The starting design is a 67-residue minibinder that rests three helices against sarcosine oxidase subunit gamma from Roseobacteraceae.

Target sequence: MSDIATALGGARYEGFALVEEAPAGGMIALRGDWSDLGPALSSALGVEIPQTRRIVTEGERSLAWMSPDEALVLLPVDKVAETVRRITEGAGDAFVTATDVSDMRAVFRISGEGTGPREVLSKLCPVDMRSLEVEELRRTRLSQVPAAFWIGRDGTITVICFRSVAAYAFEVLTRAARPGTEVGHLAS

Starting binder sequence: GISYKDYFDEEEKAGLKVRVEYFAKNPEDFLFQKDAALKTGDEEIKLYFEAFIQFIRKNFPGFKALQ

The binder's first helix lies along the target from Ser122 to Pro126 and reaches His185. Its second meets the target helix bearing Tyr168 and Arg175, and its third sits against target Arg141 and Gln144. All structures here are computed, and every statement about binding is a prediction from a modeled interface, not a measurement.

The first design changes binder Arg19 to Tyr. The arginine lies against target Lys123 and Leu124 and hydrogen-bonds to the Lys123 backbone. Predicted binding is far weaker than at the start, and no reliable placement of the binder emerges. A rigid ring probably cannot reproduce the reach and hydrogen bonding of arginine.

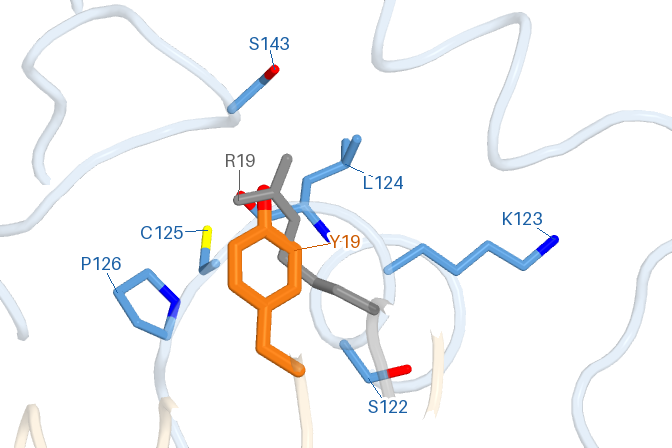
Binder Arg19 (gray) to Tyr (orange), with target Ser122 through Pro126 and Ser143 in blue. Each close-up shows one of several predicted models, with close polar atoms joined by dashes; a bond that most other predictions lack is treated as absent in the text.

Binder Gly15 to Leu alters a first-helix position that grazes target Ser122 and the loop from Cys125 to Asp128. The design ranks worse than the start. Its bound arrangement is uncertain, but so close an approach may leave no room for leucine.

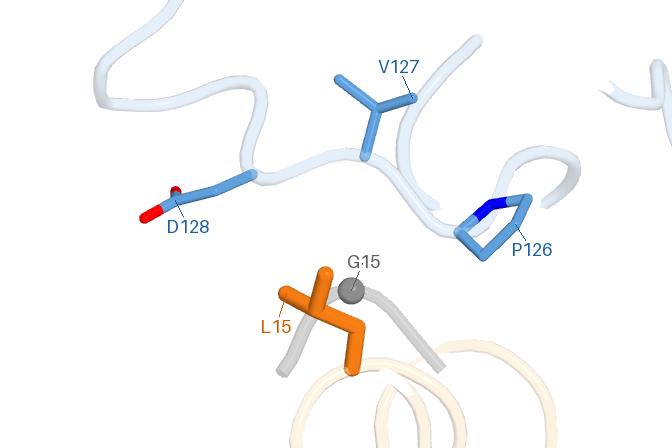
Binder Gly15 to Leu, beside target Pro126, Val127 and Asp128.

In the second helix, binder Ala37 to Leu enlarges a residue in light contact with target Gln144. The substitution is computed to be unfavorable. Leucine settles against Gln144, and binder Ala14 meets target Asp128, so added contact alone is not enough. The polar glutamine may be a poor partner for a bulky hydrocarbon.

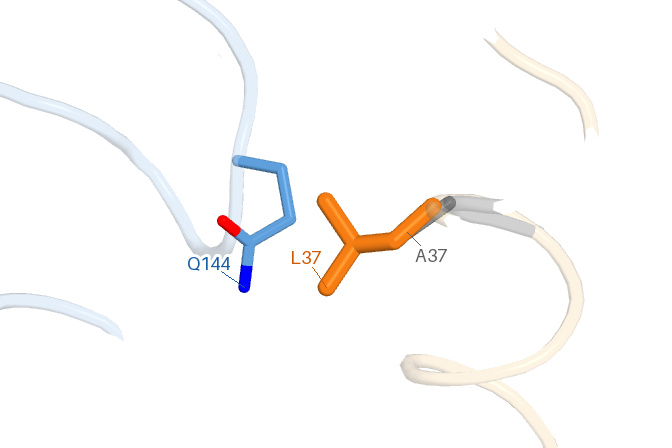
Binder Ala37 to Leu, next to target Gln144.

Binder Tyr22 to Gln replaces a first-helix ring resting on target Lys123 and Ala176. This design is predicted to bind more weakly than the start, and its position on the target is unresolved. The ring likely covers the alanine and the lysine's hydrocarbon stem better than glutamine can.

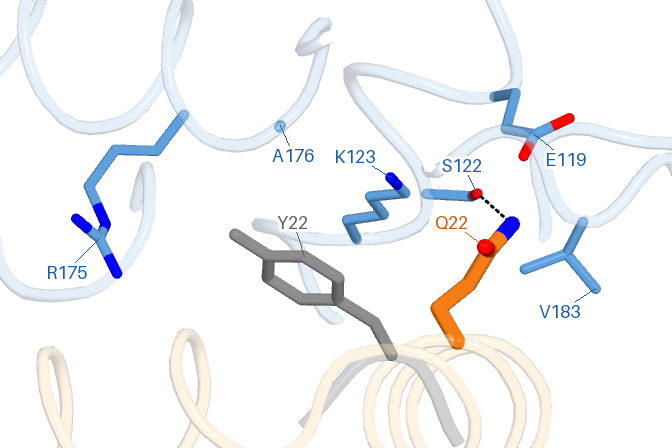
Binder Tyr22 to Gln, among target residues including Lys123 and Ala176.

Binder Lys39 to Asn changes a second-helix residue with no persistent target contact. Predicted binding is far stronger, and this design becomes the current lead. Asn39 also stays off the target, but binder Arg19 now lies against target Ser143 and hydrogen-bonds to its backbone, while binder Phe49 leaves target Gln144. The effect appears indirect, perhaps through a shift in the helices or the removal of a positive charge from a binder facing several arginines.

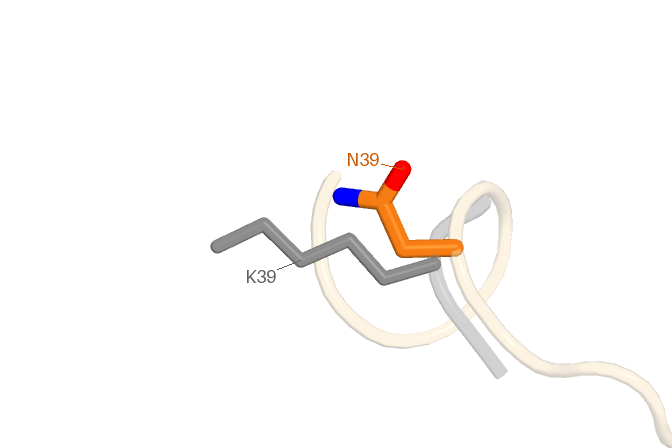
Binder Lys39 to Asn, with no target residue near enough to draw.

With Asn39 carried forward, binder Ala14 to Lys adds charge at a first-helix site that does not consistently reach the target. The ranking is essentially unchanged, and the current lead stands. The lysine only brushes target Asp128, probably too loosely to matter. Elsewhere, binder Ala37 meets target Gln144, and binder Glu11 loses a salt bridge to target Arg53.

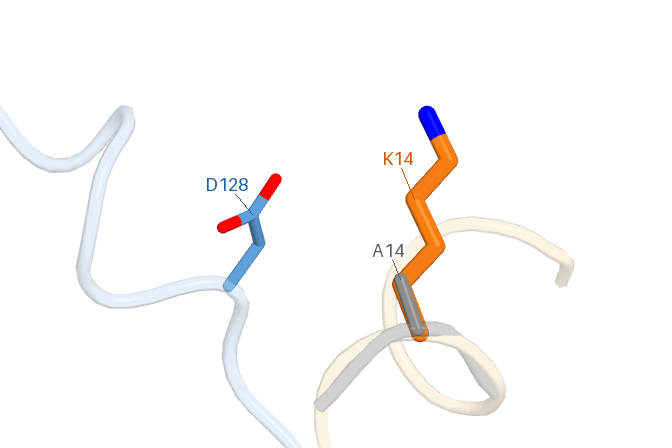
Binder Ala14 to Lys, near target Asp128.

Binder Ala36 to Tyr puts a ring where a second-helix methyl group touches target Tyr168. The design is predicted to bind more tightly and becomes the current lead, carrying Tyr36 and Asn39. Tyrosine keeps the Tyr168 contact and extends to target Val145, plausibly covering nonpolar surface that alanine leaves open. Target Gln144 also gains a hydrogen bond from binder Arg19 and contact with binder Ala37 and Phe49.

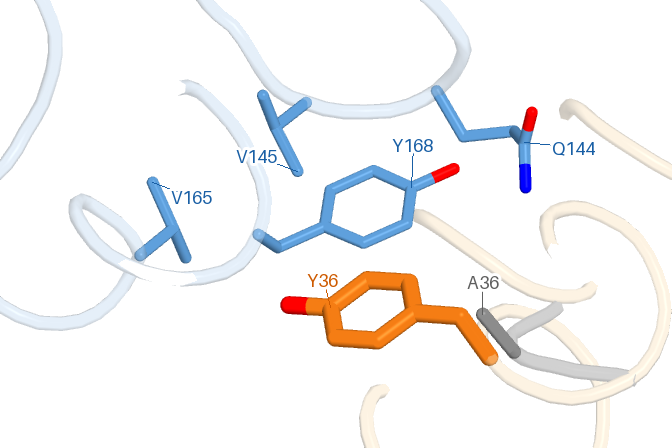
Binder Ala36 to Tyr, with target Gln144, Val145, Val165 and Tyr168.

Binder Glu44 to Asp shortens a third-helix acid that pairs with target Arg141 in the starting design but only skims it in the current lead. Predicted binding holds level, so glutamate stays. Aspartate forms a salt bridge with Arg141, whose benefit may be offset by the cost of drawing both charges away from water.

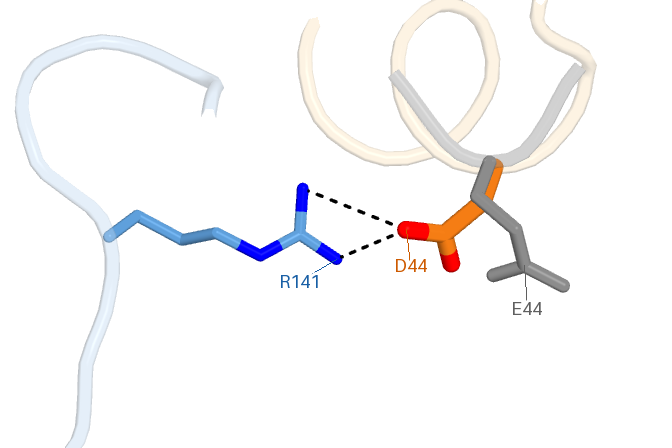
Binder Glu44 to Asp, beside target Arg141.

Binder Lys34 to Leu removes a charge from a second-helix position with no lasting target contact. It ranks worse than the current lead. Leucine finds no target partner either; target Gln144 gains contact with binder Tyr36 but loses binder Ala37 and the hydrogen bond from binder Arg19. A subtle repositioning may be responsible, and removing positive charge is evidently no general recipe.

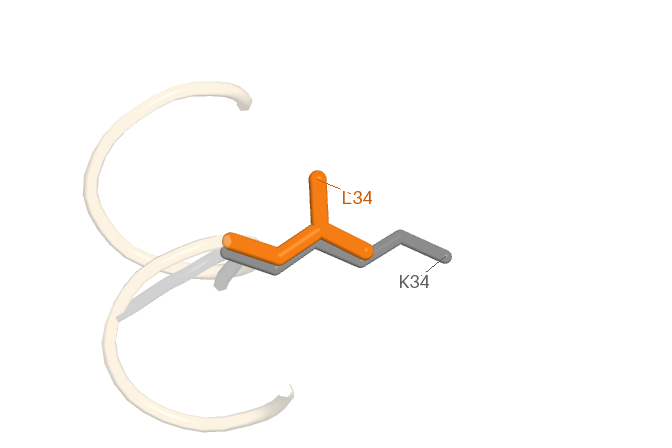
Binder Lys34 to Leu, with no target residue close enough to show.

Binder Tyr48 to Glu exchanges a third-helix ring, lying across target Arg141 and Gln144, for an acid. Predicted binding is weaker. Glutamate touches Arg141 without forming a salt bridge and no longer reaches Gln144. Binder Arg19 loses its packing with target Ser143 and its hydrogen bond to Gln144, which also parts from binder Ala37. The broad ring probably helps seat this whole region.

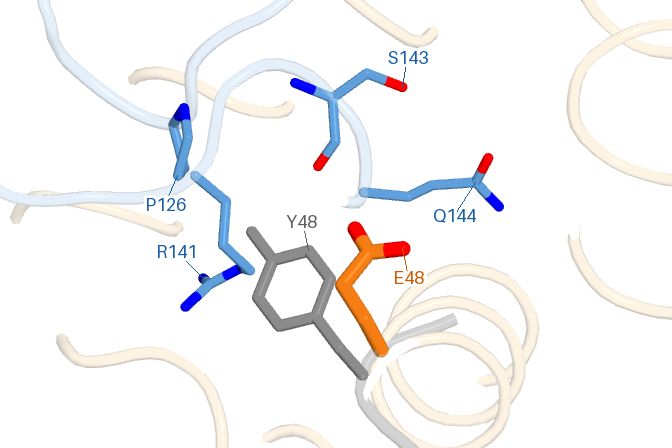
Binder Tyr48 to Glu, with target Pro126, Arg141, Ser143 and Gln144.

Binder Phe23 to Leu trims a first-helix residue that has no regular contact with the target. The substitution is computed to be favorable and joins Tyr36 and Asn39 in the current lead. Leu23 remains off the interface, yet binder Glu11 now rests against target Asp128 and hydrogen-bonds to its backbone, and binder Val18 reaches target Val183. Binder Asn26 and Phe49 lose contact with target Thr181 and Gln144, respectively. Altered packing within the binder may let the first helix sit better.

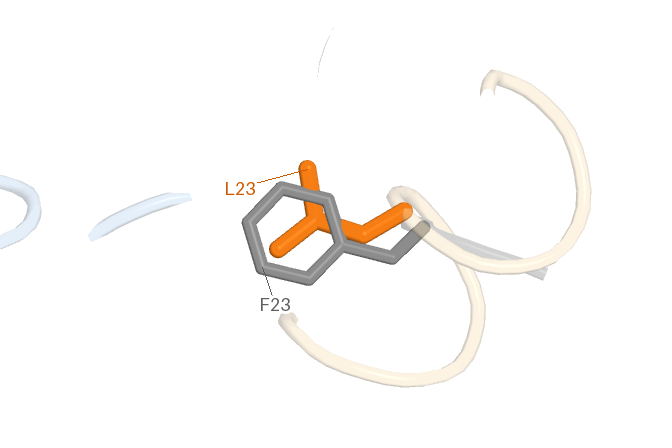
Binder Phe23 to Leu, with no target residue within drawing distance.

Binder Phe32 to Ile replaces a second-helix ring spanning target Tyr168, Glu171, Val172 and Arg175. The design ranks about level with the current lead and is not kept. Isoleucine retains only the Arg175 contact, while binder Glu28 gains a salt bridge to that arginine, which may compensate for the lost packing.

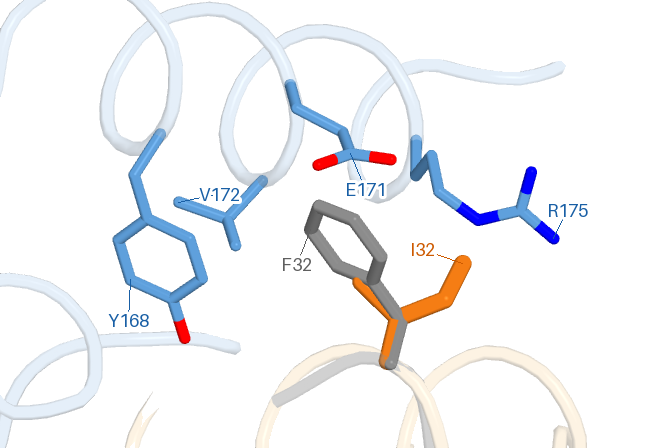
Binder Phe32 to Ile, facing target Tyr168, Glu171, Val172 and Arg175.

Binder Glu21 to Asp shortens a first-helix side chain that leans on target Val183 and His185 and hydrogen-bonds to the histidine. Predicted binding is about the same, and glutamate is retained. Aspartate gives up the packing but preserves the hydrogen bond, possibly the more useful interaction. Binder Glu11 and Val18 release target Asp128 and Val183, respectively, while binder Phe49 returns to target Gln144.

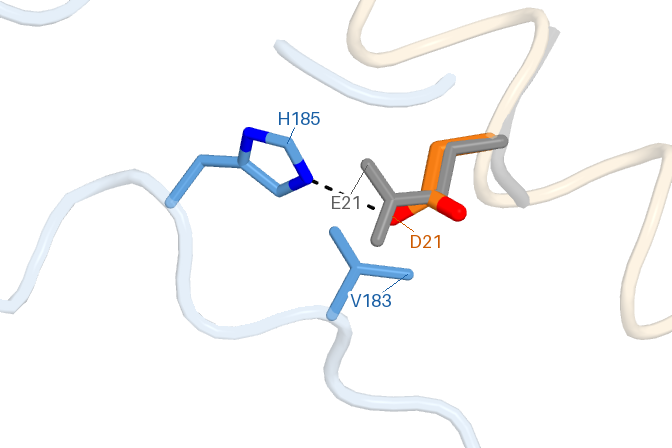
Binder Glu21 to Asp, near target Val183 and His185.

Binder Phe32 to Trp enlarges the ring that covers target Tyr168, Glu171, Val172 and Arg175. The substitution is computed to be neutral, leaving the current lead in place. Tryptophan touches the same residues, suggesting that its extra area finds little to use. Binder Phe49 regains target Gln144, but binder Val18 and Tyr22 lose target His185 and Ala176, respectively.

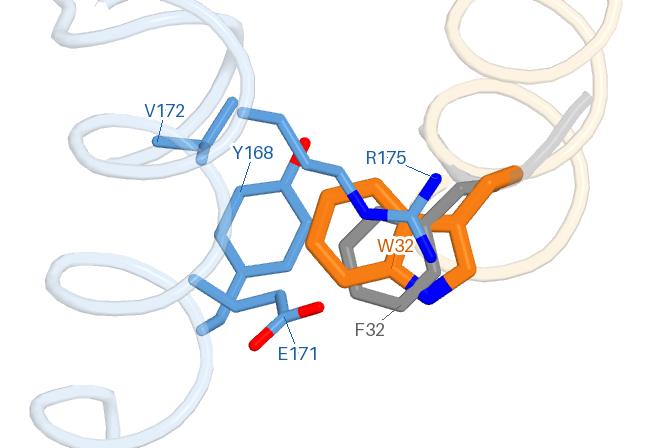
Binder Phe32 to Trp, facing target Tyr168, Glu171, Val172 and Arg175.

Binder Ala14 to Leu adds bulk at a site that, in the current lead, just reaches target Asp128. Predicted binding is again little changed, and alanine stays. Leucine makes the same glancing contact, while binder Phe49 replaces binder Ile45 against target Gln144. Together with the lysine result, this suggests that position 14 lies on a tolerant rim of the interface.

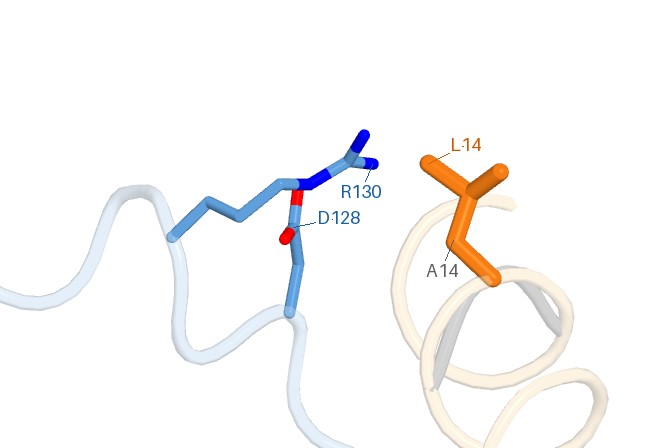
Binder Ala14 to Leu, near target Asp128 and Arg130.

The best design overall combines Phe23 to Leu, Ala36 to Tyr and Lys39 to Asn. It is predicted to bind far more tightly than the starting design, and its interface is modeled with confidence.

Final binder sequence: GISYKDYFDEEEKAGLKVRVEYLAKNPEDFLFQKDYALNTGDEEIKLYFEAFIQFIRKNFPGFKALQ

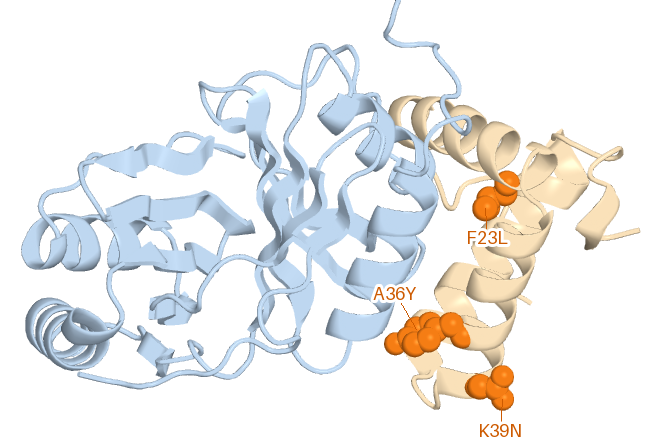
The final complex, with the target pale blue, the binder pale orange, and binder Leu23, Tyr36 and Asn39 as orange spheres.

Against this target, the predictions favor a first helix with minimal bulk at Gly15 beside the target's Pro126 loop, a long hydrogen-bond donor at Arg19 reaching target Ser143 and Gln144, and a ring at Tyr22 over target Lys123 and Ala176. They also favor aromatic side chains at binder position 36, against target Val145 and Tyr168, and position 48, across target Arg141 and Gln144. In the final model, binder Asp29 pairs with target Arg175 and Arg178, and binder Gln33 hydrogen-bonds to target Ser143 and Gln144, although no substitution tests either. Away from direct contact, binder Asn39 and Leu23 are preferred for reasons that the contacts only hint at.

Binder positions 14, 21, 32 and 44 accept the alternatives tried without predicted gain, though only acids are sampled at 21 and 44 and only hydrophobic residues at 32. The predictions argue against leucine at binder positions 15, 34 and 37, against tyrosine in place of Arg19, and against trading the rings at 22 and 48 for smaller polar side chains.